# Antibody substitutions at an interface with RelE

The starting design is an antibody Fv modelled against the addiction module toxin RelE from Pseudomonadota. Its heavy chain meets an arginine-rich surface, while both chains hold the target's C-terminal tail. All structures are computed, and every effect on binding comes from a calculated interface score rather than an experiment. Residues are numbered sequentially along each chain, and antibody residues are labelled heavy or light.

Target sequence: MARVEWTKHALKQLKSIPGNYRKAISEKISMLQRYPALVANLDIKKMAGGEGEFRMRVGDYRVIYRIENGEPVVITIQRIARRTSTTY

Starting design: VH: QVQLQQPGAELVRPGASVKLSCKASGYTFDFYAMNWFKQRPDQGLEWIGRIFTDDGDTHYNQKFKDKAILTVDRSSSTAYMQLSSLTSEDSAVYYCTREDLEPGSIDALDYWGQGTSVTVSS VL: DVVMTQTPLSLPVSLGDQASISCRSSQTLVNSYGDTVLHWYLQKPGQSPKLLIYKVSNRYSGVPDRFSGSGSGTDFTLKISRVEAEDLGVYFCSQGLKAPLTFGGGTKLEIK

Heavy Asp54, Asp55 and Asp57 in CDR-H2 form salt bridges with target Arg55, Arg57, Arg62, Arg79 and Arg83. CDR-H3 stretches from target Gln13 and Ile17 to Arg82 and Thr84. Heavy Arg50 and light CDR-L3 engage the tail, which ends at target Tyr88.

## Heavy Pro54

With proline in place of heavy Asp54, the variant is predicted to bind worse than the start and has no reliable pose. The aspartate bridges target Arg62 and Arg79. Proline removes that charge and constrains the backbone, and either effect could explain the loss.

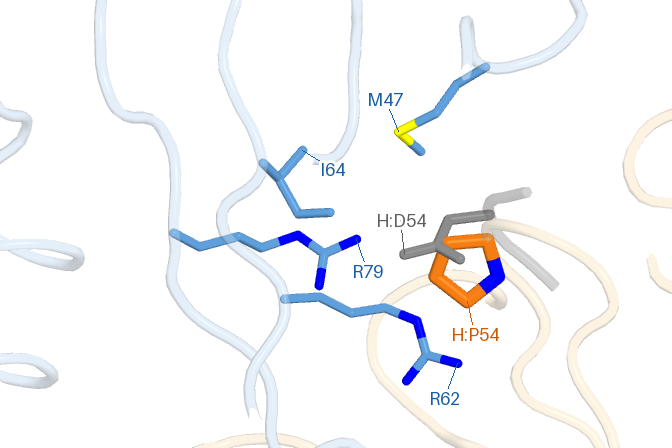
Proline in place of heavy Asp54 near target Arg62 and Arg79, with the old side chain gray, the new one orange and target residues blue. These views use one predicted model apiece and draw its polar contacts as dashes; a bond that most other predictions lack is treated as absent in the text.

## Heavy Gly52, heavy Tyr58 and light Arg33

Glycine in place of heavy Phe52, tyrosine in place of heavy Thr58 and arginine in place of light Tyr33 together give a predicted gain. Glycine gives up the phenyl ring's packing against target Arg62 and Arg83, and heavy position 58 makes no lasting contact before or after. Light Arg33 trades the tyrosine's contacts with target Pro18 and Tyr61 for packing on Tyr21 and a salt bridge to Asp60. That bridge may offset its proximity to positively charged target Arg82, although no substitution can be credited alone. All three are carried forward.

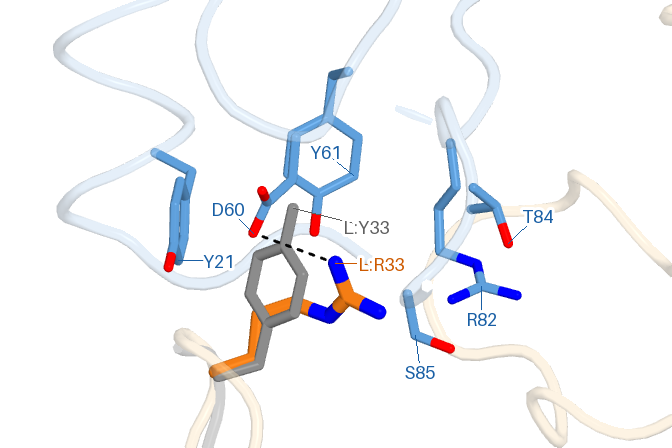
Arginine in place of light Tyr33 near target Tyr21, Asp60 and Arg82, with the old binder laid onto the new pose.

## Heavy Arg99, heavy Glu100 and light Glu97

The next variant has arginine in place of heavy Glu99, glutamate in place of heavy Asp100 and glutamate in place of light Leu97. It scores far below the best design so far and finds no convincing pose. Heavy Glu99 hydrogen-bonds to target Thr84, and reversing its charge near target Arg82 plausibly causes repulsion. Heavy Asp100 only grazes that arginine, while light Leu97 binds target Thr87 through its backbone.

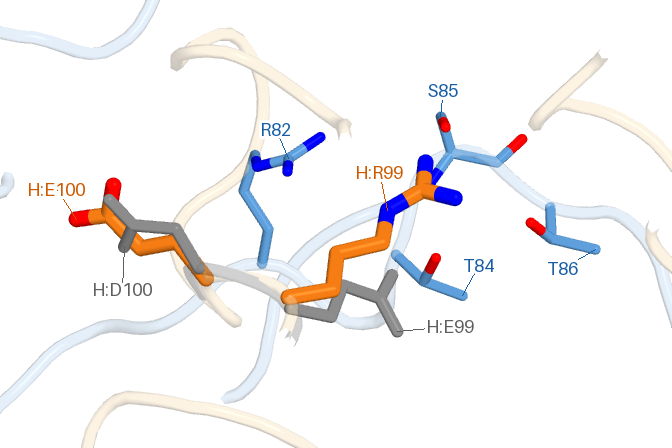
Arginine in place of heavy Glu99 and glutamate in place of heavy Asp100, laid onto the earlier pose near target Arg82 and Thr84.

## Heavy Tyr101, Gln102 and His103

Tyrosine in place of heavy Leu101, glutamine in place of heavy Glu102 and histidine in place of heavy Pro103 bring a large predicted loss, with no dependable pose. The original residues hydrogen-bond to target Gln13 and Arg82 and pack against Ile17, Tyr61 and Ile80. Two bulkier rings may crowd this close fit, and glutamine removes a negative charge facing a basic surface.

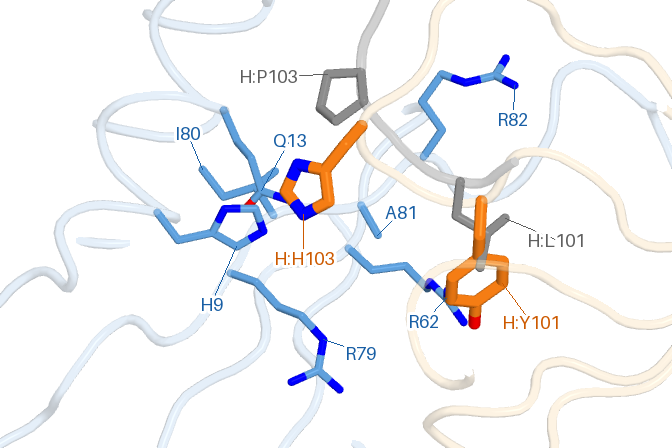
Tyrosine in place of heavy Leu101 and histidine in place of heavy Pro103, laid onto the earlier pose near target Gln13, Ile80 and Arg82.

## Light Tyr31

Tyrosine in place of light Asn31 is superior by the score and is kept. Asparagine merely brushes target Ser85, whereas the longer aromatic side chain hydrogen-bonds to target Asp60 and packs against Tyr88. The pose shifts: heavy Trp47, Arg50 and His59 stop packing on target Tyr88, but heavy Arg50 gains bonds to the backbone of target Thr84 and Thr86, and heavy Asp57 bonds to target Ser85. The gain may therefore reflect a resettled tail as well as the ring's own contacts.

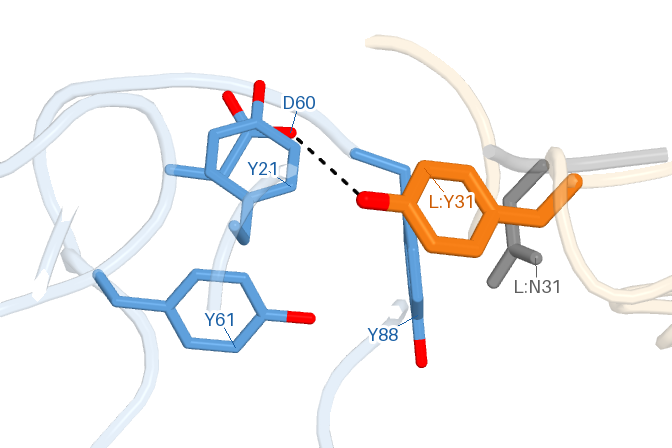
Tyrosine in place of light Asn31 near target Asp60 and Tyr88, with the old binder laid onto the new pose.

## Heavy Ala103, light Gln31 and light Ile97

A variant with alanine in place of heavy Pro103, glutamine in place of light Tyr31 and isoleucine in place of light Leu97 is predicted to bind worse. Alanine gains a backbone hydrogen bond to target Ile80 but no longer packs against Gln13, Tyr61 or Ala81. Both new light residues only skim target Tyr88, and the bond to target Asp60 disappears. Thinner packing at both sites is a likely cause.

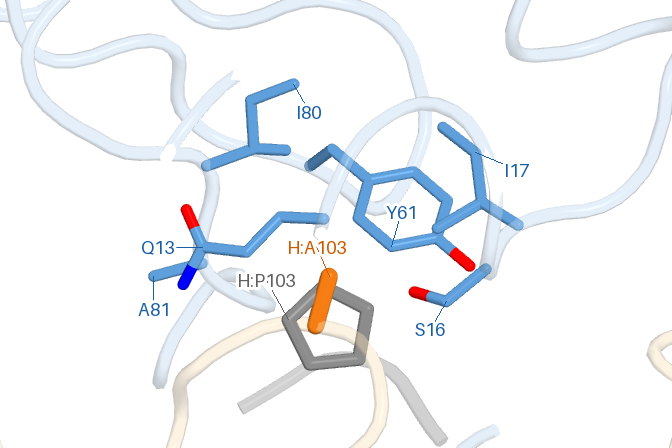
Alanine in place of heavy Pro103 beside target Gln13, Ile17, Tyr61 and Ile80.

## Light Gly99

Glycine in place of light Ala99 produces a large predicted loss. Alanine has little contact with target Thr87, and glycine actually gains a backbone hydrogen bond to it. However, heavy Arg50 loses its bond to target Thr86, and heavy Asp57 and His59 release target Ser85. A more flexible CDR-L3 may disturb the tail's seating, though the local contacts do not explain so large an effect.

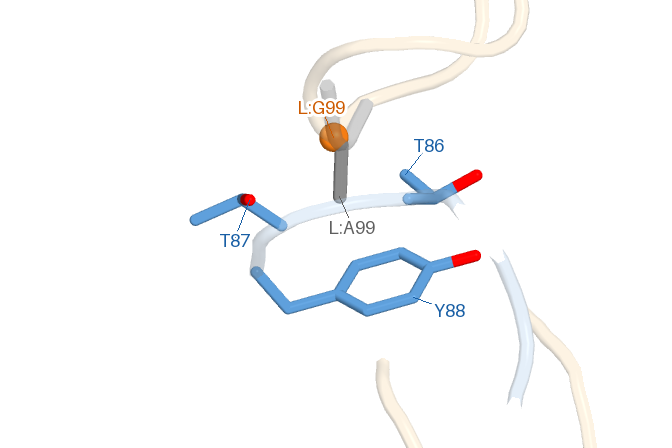
Glycine in place of light Ala99 near target Thr86, Thr87 and Tyr88, with the old binder laid onto the new pose.

## Heavy Tyr55, heavy Asn59 and light Lys31

With tyrosine in place of heavy Asp55, asparagine in place of heavy His59 and lysine in place of light Tyr31, the variant is far inferior by the score and its pose is unresolved. The replaced residues supply, respectively, a salt bridge to target Arg62, packing on Ser85 and contacts with Asp60 and Tyr88. Losing an acid while adding a base probably suits this positive target poorly.

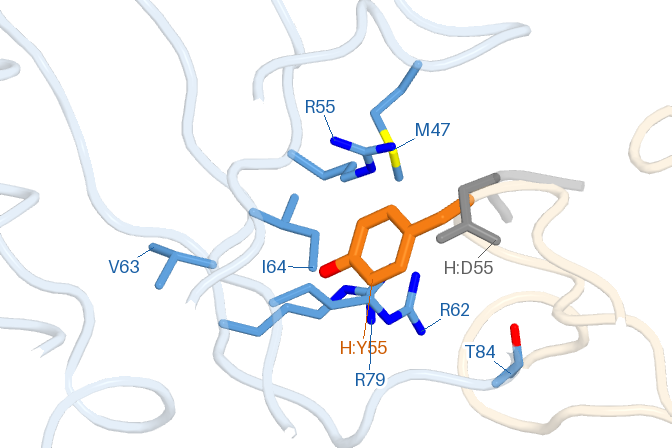
Tyrosine in place of heavy Asp55, laid onto the earlier pose near target Met47, Arg55 and Arg62.

## Heavy Glu52, heavy Asp102 and light Asn31

Glutamate in place of heavy Gly52, aspartate in place of heavy Glu102 and asparagine in place of light Tyr31 score far below the best design so far. Glycine hardly meets the target, whereas heavy Glu52 bridges target Arg57, Arg62 and Arg83. The shorter heavy Asp102 keeps the bond to target Gln13 but loses the one to His9. With light Asn31 restored, the pose shifts, target Tyr88 returns to the heavy chain, and heavy Arg50 loses its bonds to the tail backbone. The new salt bridges apparently cannot compensate.

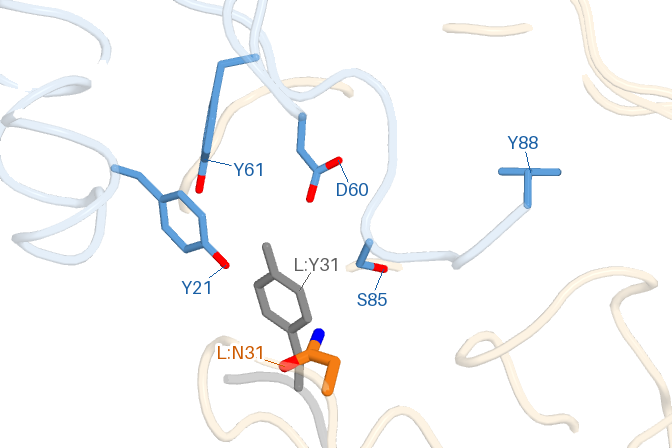
Asparagine in place of light Tyr31 near target Asp60, Ser85 and Tyr88.

## Heavy Pro33, heavy Asn57 and light Ser98

Proline in place of heavy Ala33, asparagine in place of heavy Asp57 and serine in place of light Lys98 lead to a predicted loss. Heavy Ala33 and light Lys98 are marginal contacts, but heavy Asp57 bridges target Arg57 and bonds to Thr84 and Ser85. In the shifted pose, neutral asparagine keeps none of these, making the missing charge a reasonable suspect.

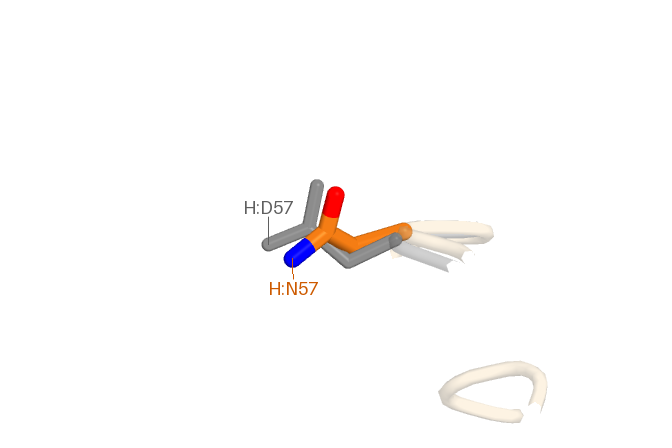
Asparagine in place of heavy Asp57, with the old binder laid onto the new pose and no target residue near enough to draw.

## Heavy Gln50, heavy Asp101 and light Ser33

The variant with glutamine in place of heavy Arg50, aspartate in place of heavy Leu101 and serine in place of light Arg33 is predicted to bind much worse, with no trustworthy pose. Light Arg33 has no persistent contact at this stage, so suspicion falls on the heavy chain. Glutamine may not reproduce arginine's bonds to the tail backbone, and aspartate lacks leucine's nonpolar surface for packing against target Arg82 and Thr84.

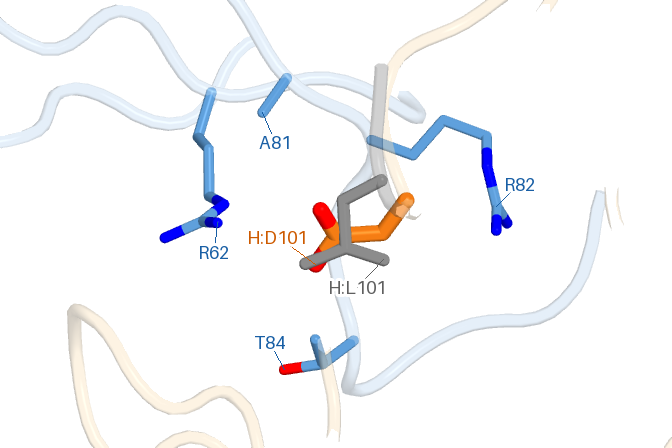
Aspartate in place of heavy Leu101, laid onto the earlier pose near target Arg82 and Thr84.

## Heavy Ser33, heavy Phe54 and light Asn99

A large predicted loss follows serine in place of heavy Ala33, phenylalanine in place of heavy Asp54 and asparagine in place of light Ala99. No pose is well defined. Both alanines touch the tail only lightly, while heavy Asp54 packs on target Met47 and bridges Arg62 and Arg79. Phenylalanine, like proline, cannot supply that charge, although light position 99 is also sensitive to change.

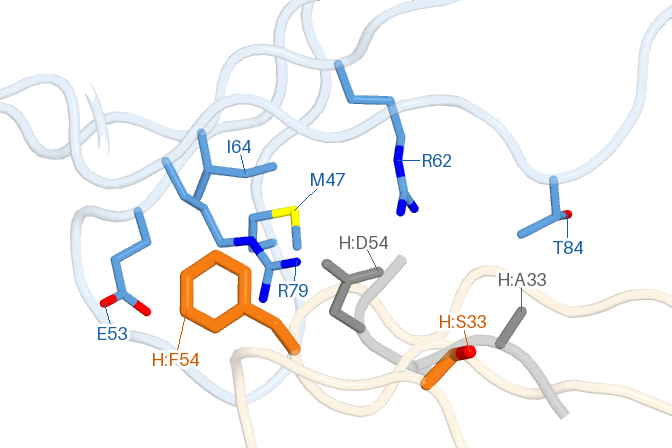
Phenylalanine in place of heavy Asp54 and serine in place of heavy Ala33, near target Met47, Arg62, Arg79 and Thr84.

## Heavy Glu50, heavy Leu100 and light Arg98

Glutamate in place of heavy Arg50, leucine in place of heavy Asp100 and arginine in place of light Lys98 are far inferior by the score and leave the pose uncertain. Glutamate cannot donate arginine's hydrogen bonds to the backbone of target Thr84 and Thr86. Heavy Asp100 bonds to target Arg82 through its backbone, so its replacement may act through loop shape or charge. The light substitution is conservative and peripheral.

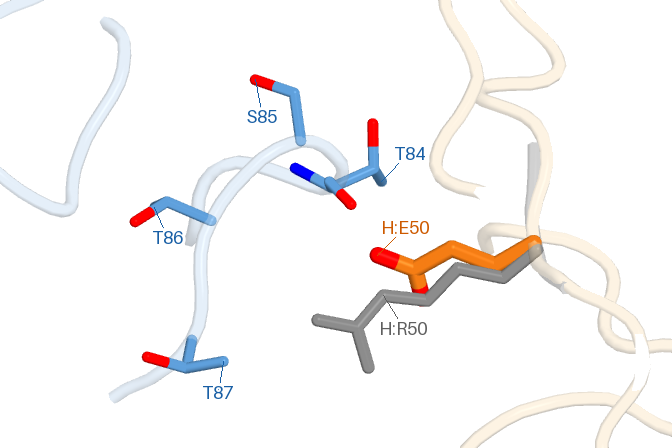
Glutamate in place of heavy Arg50, laid onto the earlier pose beside target Thr84, Ser85 and Thr86.

## Heavy Arg31, heavy Val103 and light Phe101

With arginine in place of heavy Phe31, valine in place of heavy Pro103 and phenylalanine in place of light Leu101, the variant scores above the best design so far and succeeds it. Valine preserves proline's packing and adds backbone hydrogen bonds to target Gln13 and Ile80, helped by an amide hydrogen that proline lacks. Light Phe101 reaches target Thr87, where leucine has no stable contact. Heavy Arg31 still packs on target Arg79 but brings a like charge, and heavy Asp54 loses its bridge to that residue. The individual contributions remain unseparated.

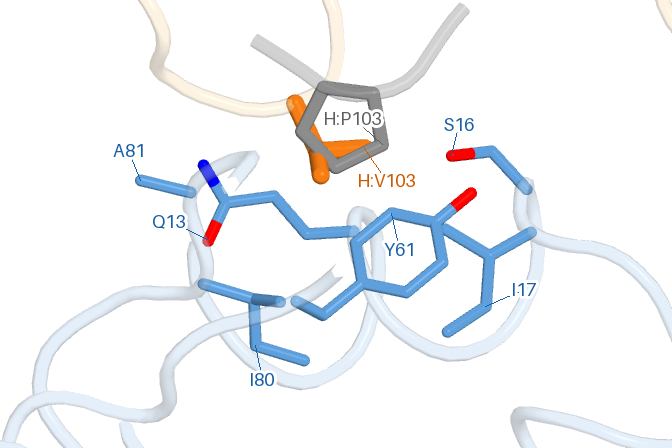
Valine in place of heavy Pro103 among target Gln13, Ile17, Tyr61, Ile80 and Ala81.

## Heavy Lys103, light Arg31 and light Asn33

Lysine in place of heavy Val103, arginine in place of light Tyr31 and asparagine in place of light Arg33 are predicted to bind far worse. The pose shifts, and heavy Lys103 leaves valine's largely nonpolar site to graze target Tyr35, Val39 and Ile44. Light Arg31 exchanges contacts with target Pro18, Tyr61 and Tyr88 for a position near like-charged Lys46. Light Asn33 loses arginine's bonds to the backbone of target Lys15 and Ser16. Placing charges at two packing positions probably dislodges the interface.

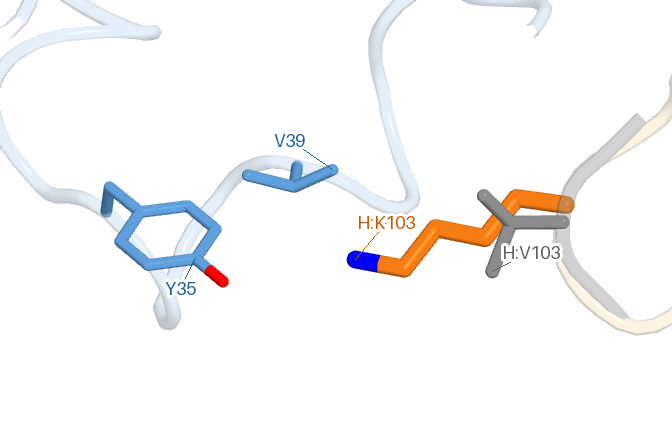
Lysine in place of heavy Val103 near target Tyr35 and Val39, with the old binder laid onto the new pose.

## The resulting design

The best design overall carries heavy Arg31, Gly52, Tyr58 and Val103 with light Tyr31, Arg33 and Phe101. It scores far above the start, and its predicted interface is moderately confident.

Final design: VH: QVQLQQPGAELVRPGASVKLSCKASGYTFDRYAMNWFKQRPDQGLEWIGRIGTDDGDYHYNQKFKDKAILTVDRSSSTAYMQLSSLTSEDSAVYYCTREDLEVGSIDALDYWGQGTSVTVSS VL: DVVMTQTPLSLPVSLGDQASISCRSSQTLVYSRGDTVLHWYLQKPGQSPKLLIYKVSNRYSGVPDRFSGSGSGTDFTLKISRVEAEDLGVYFCSQGLKAPFTFGGGTKLEIK

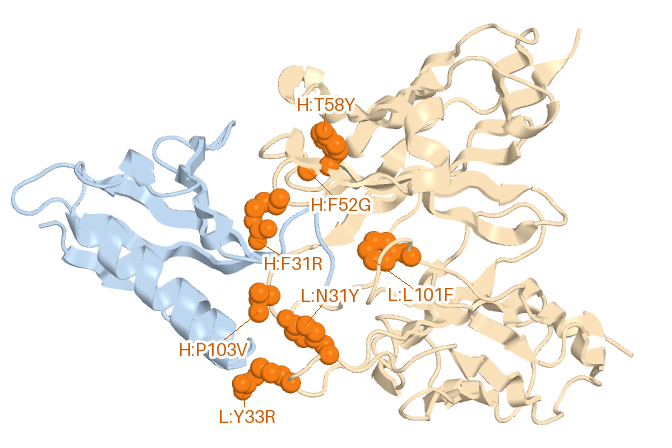
The final complex, with the target pale blue, the binder pale orange and side chains that differ from the start shown as orange spheres.

## What the target asks of a binder

The predictions favor acids facing the target's arginines: heavy Asp54, Asp55, Asp57 and Glu99 pair with target Arg62, Arg55, Arg57 and Arg82, respectively. They also favor heavy Leu101 against target Arg82 and a compact nonpolar residue such as valine at heavy position 103, against target Ile17, Tyr61 and Ile80. The tail appears to need a long hydrogen-bond donor, heavy Arg50, and an aromatic partner for target Tyr88, light Tyr31.

Only tyrosine at light position 31, aspartate over proline at heavy position 54 and alanine over glycine at light position 99 are supported by single substitutions. The remaining preferences are inferred from combinations. On that evidence, the predictions argue against removing the acids, putting bulk or charge at heavy positions 101 and 103, or accepting new salt bridges at the expense of the hold on the tail.